Biochemist: An exposed tryptophan on a strand sits in the middle of this site. The target is a DUF3168 domain-containing protein: MGKVNVSDVYACIHSTLRQDPEIFAMLGLAADVSPEDLATKIQKRKKPQDFVQHNLPLITFYKNPGARGENYLEYRFIVDFDIYTQDDVELAVNIADRICQIFDDHYFWMPKGSVLKGEYVTGAEDDIDLENTYKYFTQICFTIGIDEYKEVF

The starting minibinder has 90 residues: SGYFEMNRKDFKVVLAILDDFKPELKAFFKKARKTKKIKGMSVEEKKELLAKEFDELSGKIAKAYGAPENAEGLDIFLKYMAMRFDMALQ

Co-folded model of the target and the binder:
């Protein structure tokens, strides 16, 4: 039975976002952005409000403590993407829509042989206790099949 | 990085290639793992030892799936295969 490696999934999501020109344009990032500057705009974790306030627009994502898949051959979990903007509702929704376009009904063939499938779950405006800050979230369910291709390679 | 993104159509092509060439792929990668174990040979020398056979298998797959509707899925498969070949010899 294969094991789910959350860090590989996070790396896949981050790399995919990092390579998307539309996400970069909406975040105001140049293609040659430094890792330091990129880290102010795309984060693989929850961030405290003072970080959010100073780094708008911002995407954070993290694994929900969600459930295992429907059978022992699949692992399913939900990743929340929180999008924060400076009271820019349209920008936040556009970023969320692009995240959905990227991951919904798409497959990612990982180096260890497993295939990651993304499926849109839901999205909505969310409460935030910061002035002049708009928050929108979207949830993507990621399913990883167990290593069925491992024995080929 | 090392992740191969594909839509449903391209994934279906990848699965078809895997089904059609499973025995040949298994045989090649078994040989690659044996070749990895050769002492006193660099990774580049090991790649060269297997290069002709790798190219022949890749070409066979490309010929079998050469129709235009398969182009994106085939490209993904061949790149993944090349990555796994490199990994097998590390």
């Amino acid at each position: 039975m294969g094991k789910v490696n959350v860090s590989d999934v996070y790396a896949c999501i981050h790399s995919t976002l990092r390579q998307d020109p539309e996400i970069f344009a909406m975040l105001g990032l140049a293609a040659d952005v430094s890792p330091e500057d990129l880290a102010t705009k795309i984060q693989k974790r929850k961030k405290p409000q003072d970080f959010v306030q100073h780094n708008l627009p911002l995407i954070t994502f993290y694994k929900n403590p969600g459930a295992r898949g429907e059978n022992y051959l699949e692992y399913r979990f939900i990743v929340d993407f929180d999008i924060y903007t400076q009271d820019d509702v349209e920008l936040a929704v556009n970023i969320a829509d692009r995240i959905c376009q990227i991951f919904d009904d798409h497959y990612f063939w990982m180096p260890k042989g497993s295939v990651l499938k993304g499926e849109y779950v839901t999205g909505a405006e969310d409460d935030i206790d910061l002035e002049n800050t708009y928050k929108y979230f979207t949830q993507i369910c990621f399913t990883i099949g167990i290593d069925e291709y491992k024995e080929v390679f | 990085s090392g992740y191969f993104e594909m839509n449903r159509k391209d994934f279906k092509v990848v699965l078809a290639i895997l089904d059609d060439f499973k025995p040949e792929l298994k045989a090649f990668f078994k040989k690659a793992r044996k070749t990895k174990k050769i002492k006193g040979m660099s990774v580049e020398e090991k790649k060269e030892l297997l290069a002709k056979e790798f190219d022949e298998l890749s070409g066979k797959i490309a010929k079998a799936y050469g129709a235009p509707e398969n182009a994106e899925g085939l490209d993904i498969f061949l790149k993944y295969m090349a990555m796994r070949f490199d990994m097998a010899l590390q």

Structural biologist: That is the target's Trp109. The binder pairs a short strand with that strand, and its first and third helices surround Trp109 and the terminal Phe153. All structures and binding effects here come from computation rather than measurement.

Biochemist: Take Phe4Ile with Leu25Ile in the binder. Phe4 pairs its backbone with the target's Trp109, and Leu25 touches Val152. Does this variant at least match the start?

Structural biologist: Yes, it is predicted to surpass it, becoming the running best. Ile4 keeps the pairing, Ile25 also reaches Phe153, and the binder's Tyr3 gains hydrogen bonds to Cys12, Ser15 and Thr16. Either substitution could be responsible.

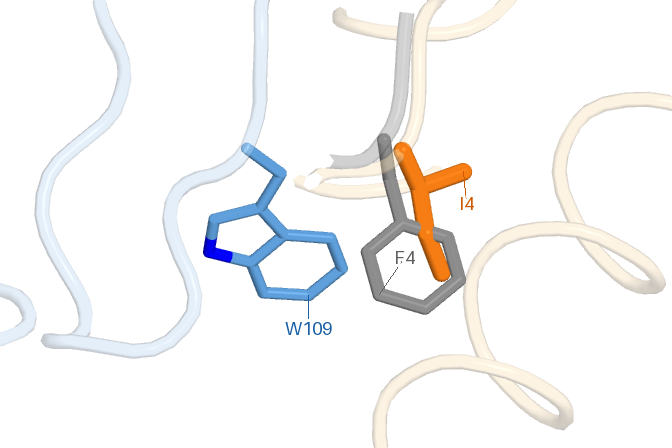
Phe4Ile beside Trp109, with the old side chain gray, the new one orange and target residues blue. In every panel, a dashed line is a polar contact in that particular model; the discussion ignores those that don't recur across predictions.

Biochemist: Phe11 rests against the target's Tyr107 and Val115, while Tyr80 contacts Trp109 and Phe153 and hydrogen-bonds to the Met110 and Gly113 backbone. Is Phe11Ala with Tyr80Trp tighter or looser?

Structural biologist: Far looser, by prediction, with no reliable placement of the binder. Losing one ring while enlarging another may spoil the fit.

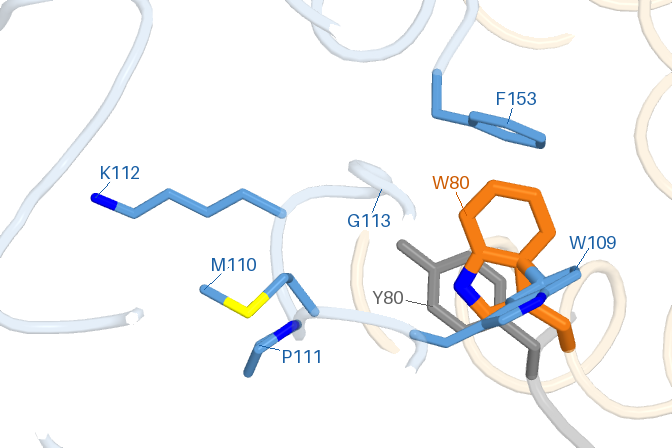
Tyr80Trp with the target's Trp109, Met110, Gly113 and Phe153.

Biochemist: Ile4 pairs with Trp109, and Arg8 forms a salt bridge with the target's Asp105. Does Ile4Phe with Arg8Lys strengthen the hold?

Structural biologist: No, predicted binding weakens. Lys8 only grazes Asp105, and Tyr3 loses its hydrogen bonds. Lysine's shorter reach may contribute.

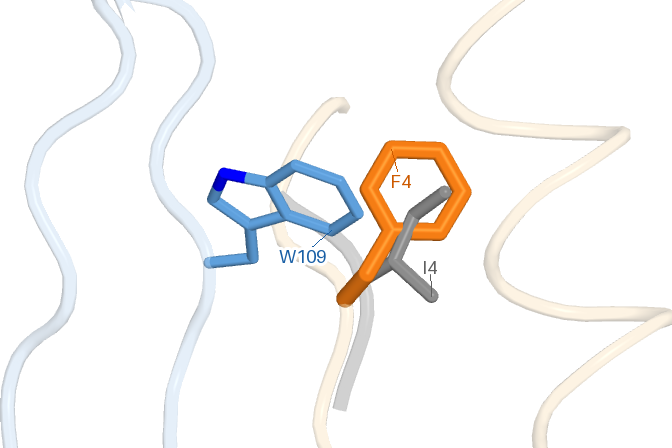
Ile4Phe beside the target's Trp109.

Biochemist: Would Glu5Gly with Arg8Pro disrupt binding? Glu5 hydrogen-bonds to the target's His106 and touches Phe108, and Arg8 has that salt bridge.

Structural biologist: Yes, modelled binding drops. Gly5 makes little contact, Pro8 meets Asp105 without a charge, and Tyr3's hydrogen bonds go. Glycine may also loosen the strand.

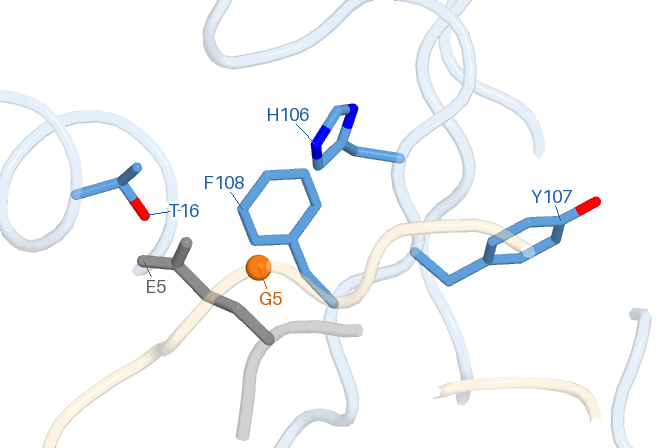
Glu5Gly near the target's His106, Tyr107 and Phe108.

Biochemist: Would Ile4Phe with Glu5Arg, changing the residues facing Trp109 and His106, bind weaker or stronger?

Structural biologist: Stronger, the prediction says, so this becomes the running best. Arg5 keeps the His106 and Phe108 contacts and reaches the backbone of Gln101 and Ile102, where helix-end carbonyls suit a positive charge. That plausibly outweighs Tyr3's lost hydrogen bonds, though arginine isn't tested alone.

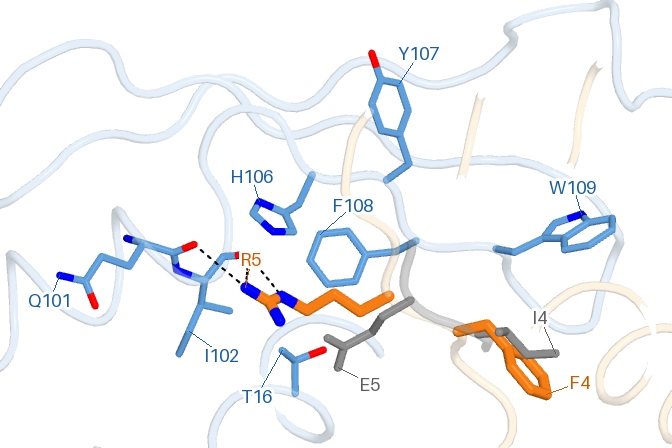
Glu5Arg and Ile4Phe with the target's Gln101, Ile102, His106, Phe108 and Trp109.

Biochemist: Asp10 has no lasting target contact, and Lys22 touches Val152. Say whether Asp10Glu with Lys22Ala raises binding.

Structural biologist: It does in the model, and both are carried forward. Glu10 stays clear of the target and Ala22 still touches Val152, so contacts don't explain it. Both may stabilize the first helix.

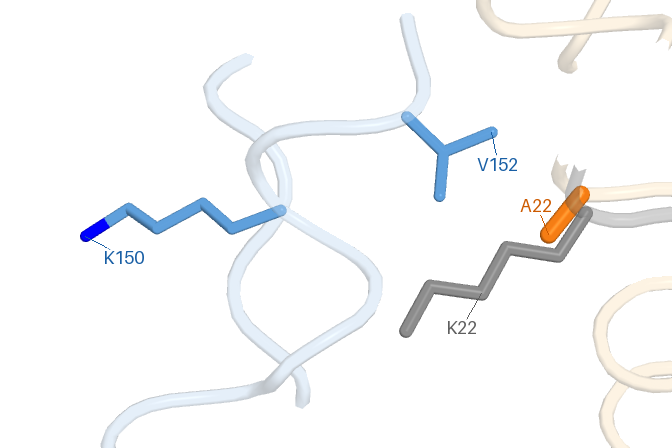
Lys22Ala near the target's Lys150 and Val152.

Biochemist: Phe11 lies on Tyr107 and Val115, and Tyr80 bonds to the backbone beyond Trp109. Does Phe11Met with Tyr80Trp at least equal the running best?

Structural biologist: No, it is expected to fall short. Met11 keeps those contacts and adds Ile146. Trp80 touches more residues but loses the bonds to Met110 and Gly113, probably a poor trade.

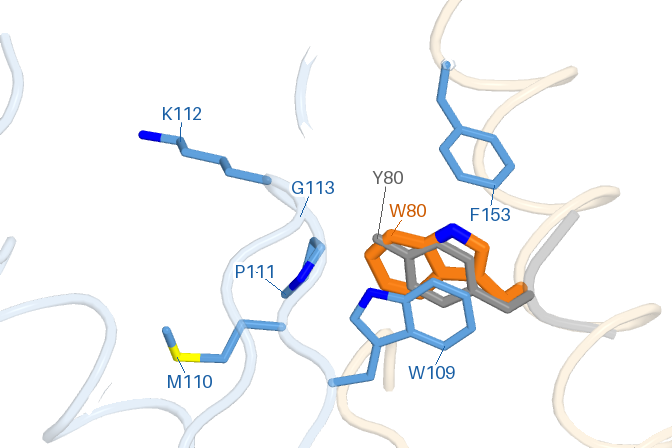
Tyr80Trp among the target's Trp109, Met110, Pro111, Gly113 and Phe153.

Biochemist: Tyr3 nestles against the target's Ala11, Cys12, Ser15, Met110 and Pro111, while Asp19 has no steady partner. Is Tyr3Phe with Asp19Lys tighter or looser?

Structural biologist: Neither; predicted affinity is about level, and the running best stands. Phe3 keeps the same neighbors and Lys19 merely brushes Tyr149, suggesting the hydroxyl is dispensable here.

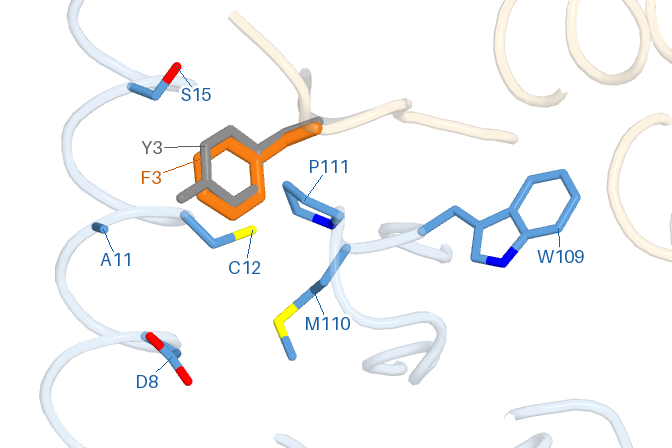
Tyr3Phe with the target's Ala11, Cys12, Ser15, Met110 and Pro111.

Biochemist: Arg5 bonds to Gln101, Ile102 and His106, and Tyr80 to Met110 and Gly113. Does Arg5Trp with Tyr80Phe strengthen the hold?

Structural biologist: No, computed binding gets much weaker. Trp5 bonds to Thr16 instead, and Phe80 lacks the hydroxyl. Both sets of original hydrogen bonds vanish, and either loss could matter.

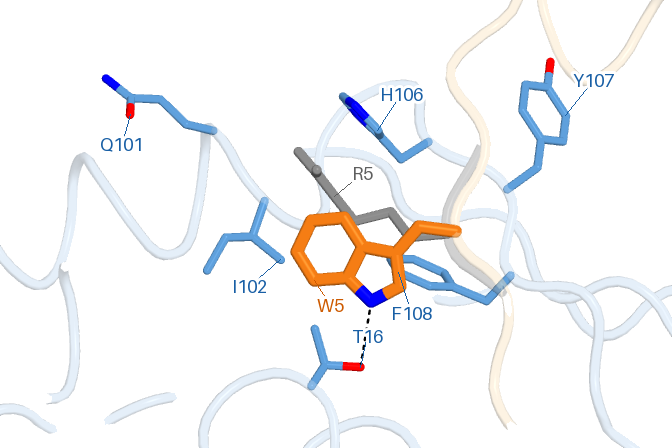
Arg5Trp with the target's Thr16, Gln101, Ile102, His106 and Phe108.

Biochemist: Met6 pairs with Tyr107 and lies against it and Trp109, while Leu15 touches the target's Tyr149. Would Met6Phe with Leu15Lys disrupt binding?

Structural biologist: Yes, severely, by prediction. Phe6 keeps the contacts, but Lys15 hardly reaches Tyr149. A charge may suit this hydrophobic patch badly, or the rigid ring may crowd it.

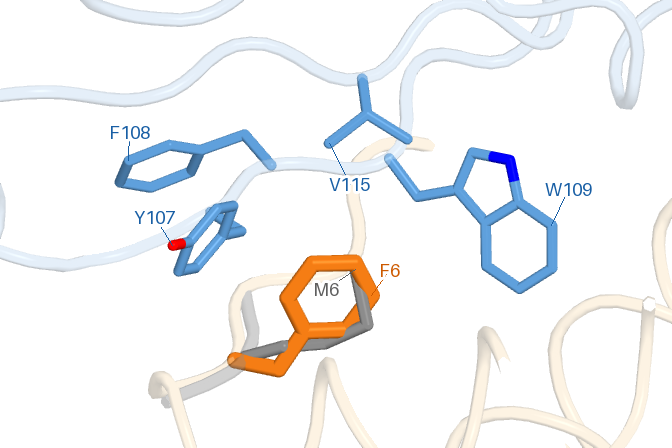
Met6Phe with the target's Tyr107, Trp109 and Val115.

Biochemist: Phe77 touches Trp109 and Phe153, and Arg84 leans on Phe153. Would Phe77Gly with Arg84Glu bind weaker or stronger?

Structural biologist: Much weaker, the model suggests. Gly77 loses both contacts, probably leaving a cavity. Glu84 still meets Phe153, but may be repelled by the target's terminal carboxylate.

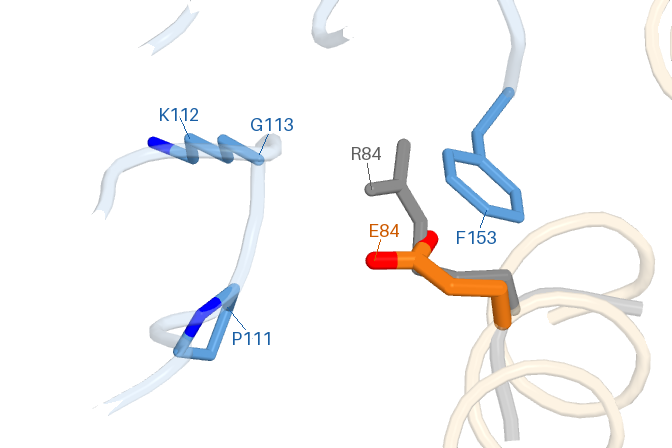
Arg84Glu near the target's Pro111 and Phe153.

Biochemist: Say whether Phe11Leu with Asp19Lys raises binding. Phe11 covers Tyr107 and Val115, and Asp19 has no settled contact.

Structural biologist: It doesn't; predicted binding is flat, so neither is kept. Leu11 trades Val115 for Ile146, and Lys19 skims Tyr149. Another sizeable hydrophobic residue apparently serves at position 11.

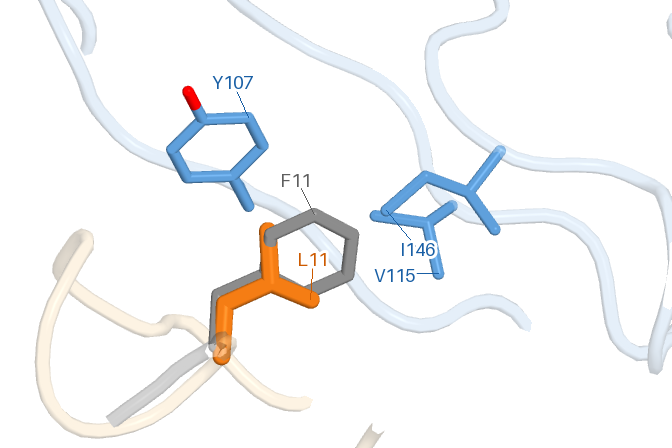
Phe11Leu with the target's Tyr107, Val115 and Ile146.

Biochemist: Leu18 sits among Trp109, Tyr149 and Phe153, and Arg84 against Phe153. Does Leu18Phe with Arg84Leu at least match the running best?

Structural biologist: No, it is predicted to fall far short. Phe18 adds Val152 and Leu84 retains Phe153, but the binder's Phe77 and Met81 lose Phe153. Crowding or the missing charge could be responsible.

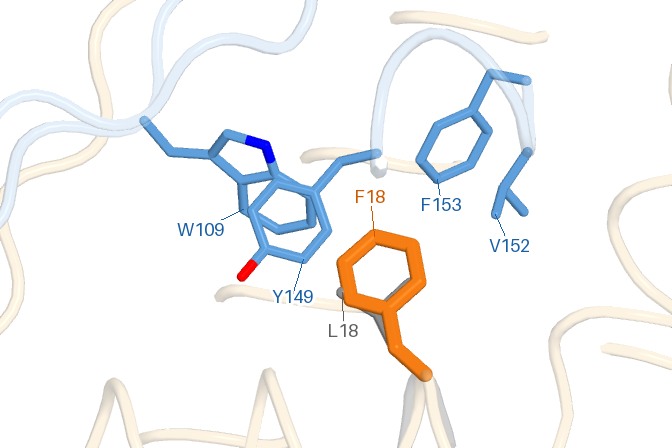
Leu18Phe among the target's Trp109, Tyr149, Val152 and Phe153.

Biochemist: Lys26 just grazes the target's Glu151 and Val152, and Arg84 contacts Phe153. Is Lys26Phe with Arg84Val tighter or looser?

Structural biologist: Looser, as modelled. Contacts hardly change and give no explanation, though two positive charges disappear near the target's acidic tail.

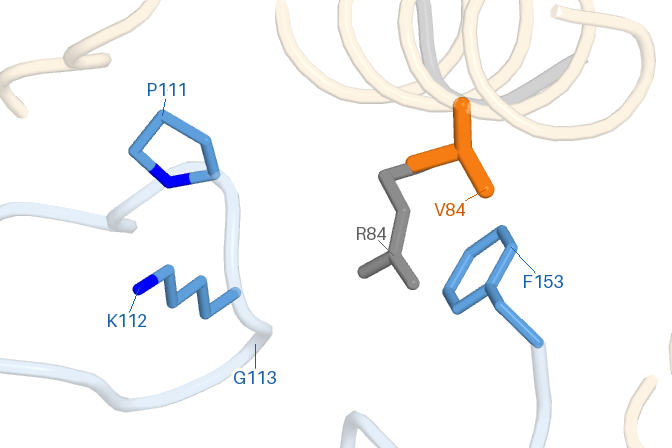
Arg84Val near the target's Pro111 and Phe153.

Biochemist: Asn7 brushes Asp105, His106 and Tyr107, while Arg84 rests on Phe153. Does Asn7Gln with Arg84Asp strengthen the hold?

Structural biologist: No, expected binding is far weaker. Gln7 settles against His106 and Asp84 still touches Phe153. Charge reversal beside the target's terminus is again a plausible cause.

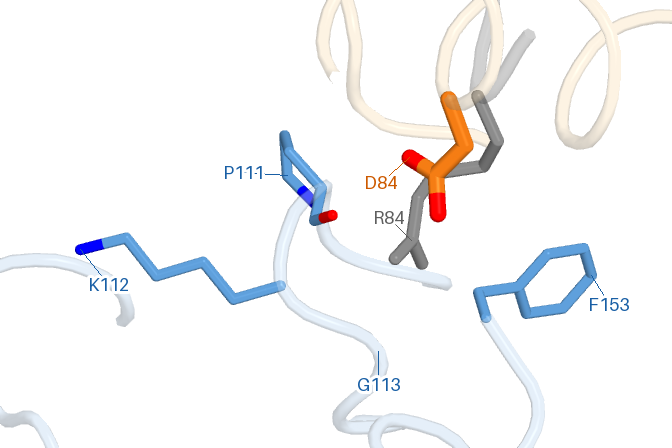
Arg84Asp near the target's Pro111 and Phe153.

Biochemist: Phe11 contacts Tyr107 and Val115, and Phe29 contacts Phe153. Would Phe11Tyr with Phe29Trp disrupt binding?

Structural biologist: No, predicted binding looks undisturbed, and the running best stands. Tyr11 gains a hydrogen bond to Asp147 and Trp29 keeps Phe153, but Leu18 and Phe77 lose Phe153. The gains and losses may cancel.

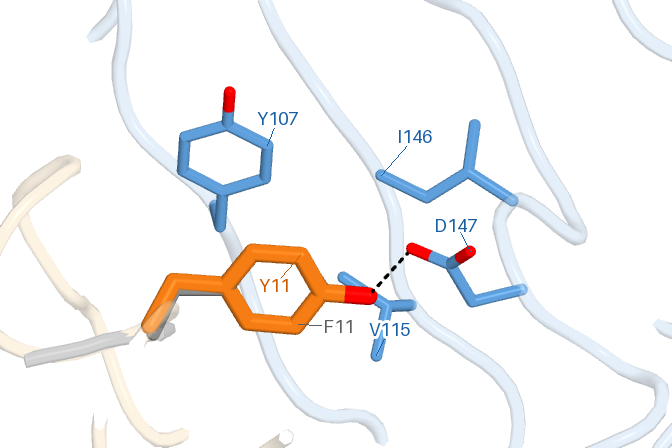
Phe11Tyr with the target's Tyr107, Val115, Ile146 and Asp147.

Biochemist: Which design comes out best overall?

Structural biologist: The one carrying Glu5Arg, Asp10Glu, Lys22Ala and Leu25Ile, predicted to bind far better than the start: SGYFRMNRKEFKVVLAILDDFAPEIKAFFKKARKTKKIKGMSVEEKKELLAKEFDELSGKIAKAYGAPENAEGLDIFLKYMAMRFDMALQ

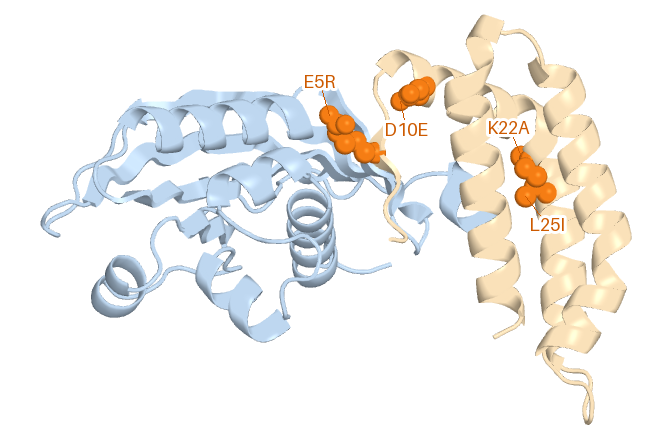
The final complex, with the target pale blue, the binder pale orange and side chains that differ from the start as orange spheres.

Biochemist: What does this target want from a binder?

Structural biologist: The predictions favor a strand pairing through binder positions 4 and 6 with the target's Trp109 and Tyr107, with arginine at 5 reaching the Gln101 and Ile102 backbone. They favor a snug hydrophobic surface from Met6, Leu15, Leu18, Ile25 and Phe77 against the target's Trp109, Tyr149, Val152 and Phe153. Tyrosine at 80 supplies both a ring and hydrogen bonds, and every variant replacing Arg84 fares worse. Position 3 accepts tyrosine or phenylalanine, and position 11 phenylalanine, leucine or tyrosine.

Since substitutions came in pairs, individual blame remains an inference. Still, the predictions argue against glycine at 5 or 77, replacing Arg8 or Tyr80, bulkier rings at 6 or 18, a charge at 15, and acids at 84.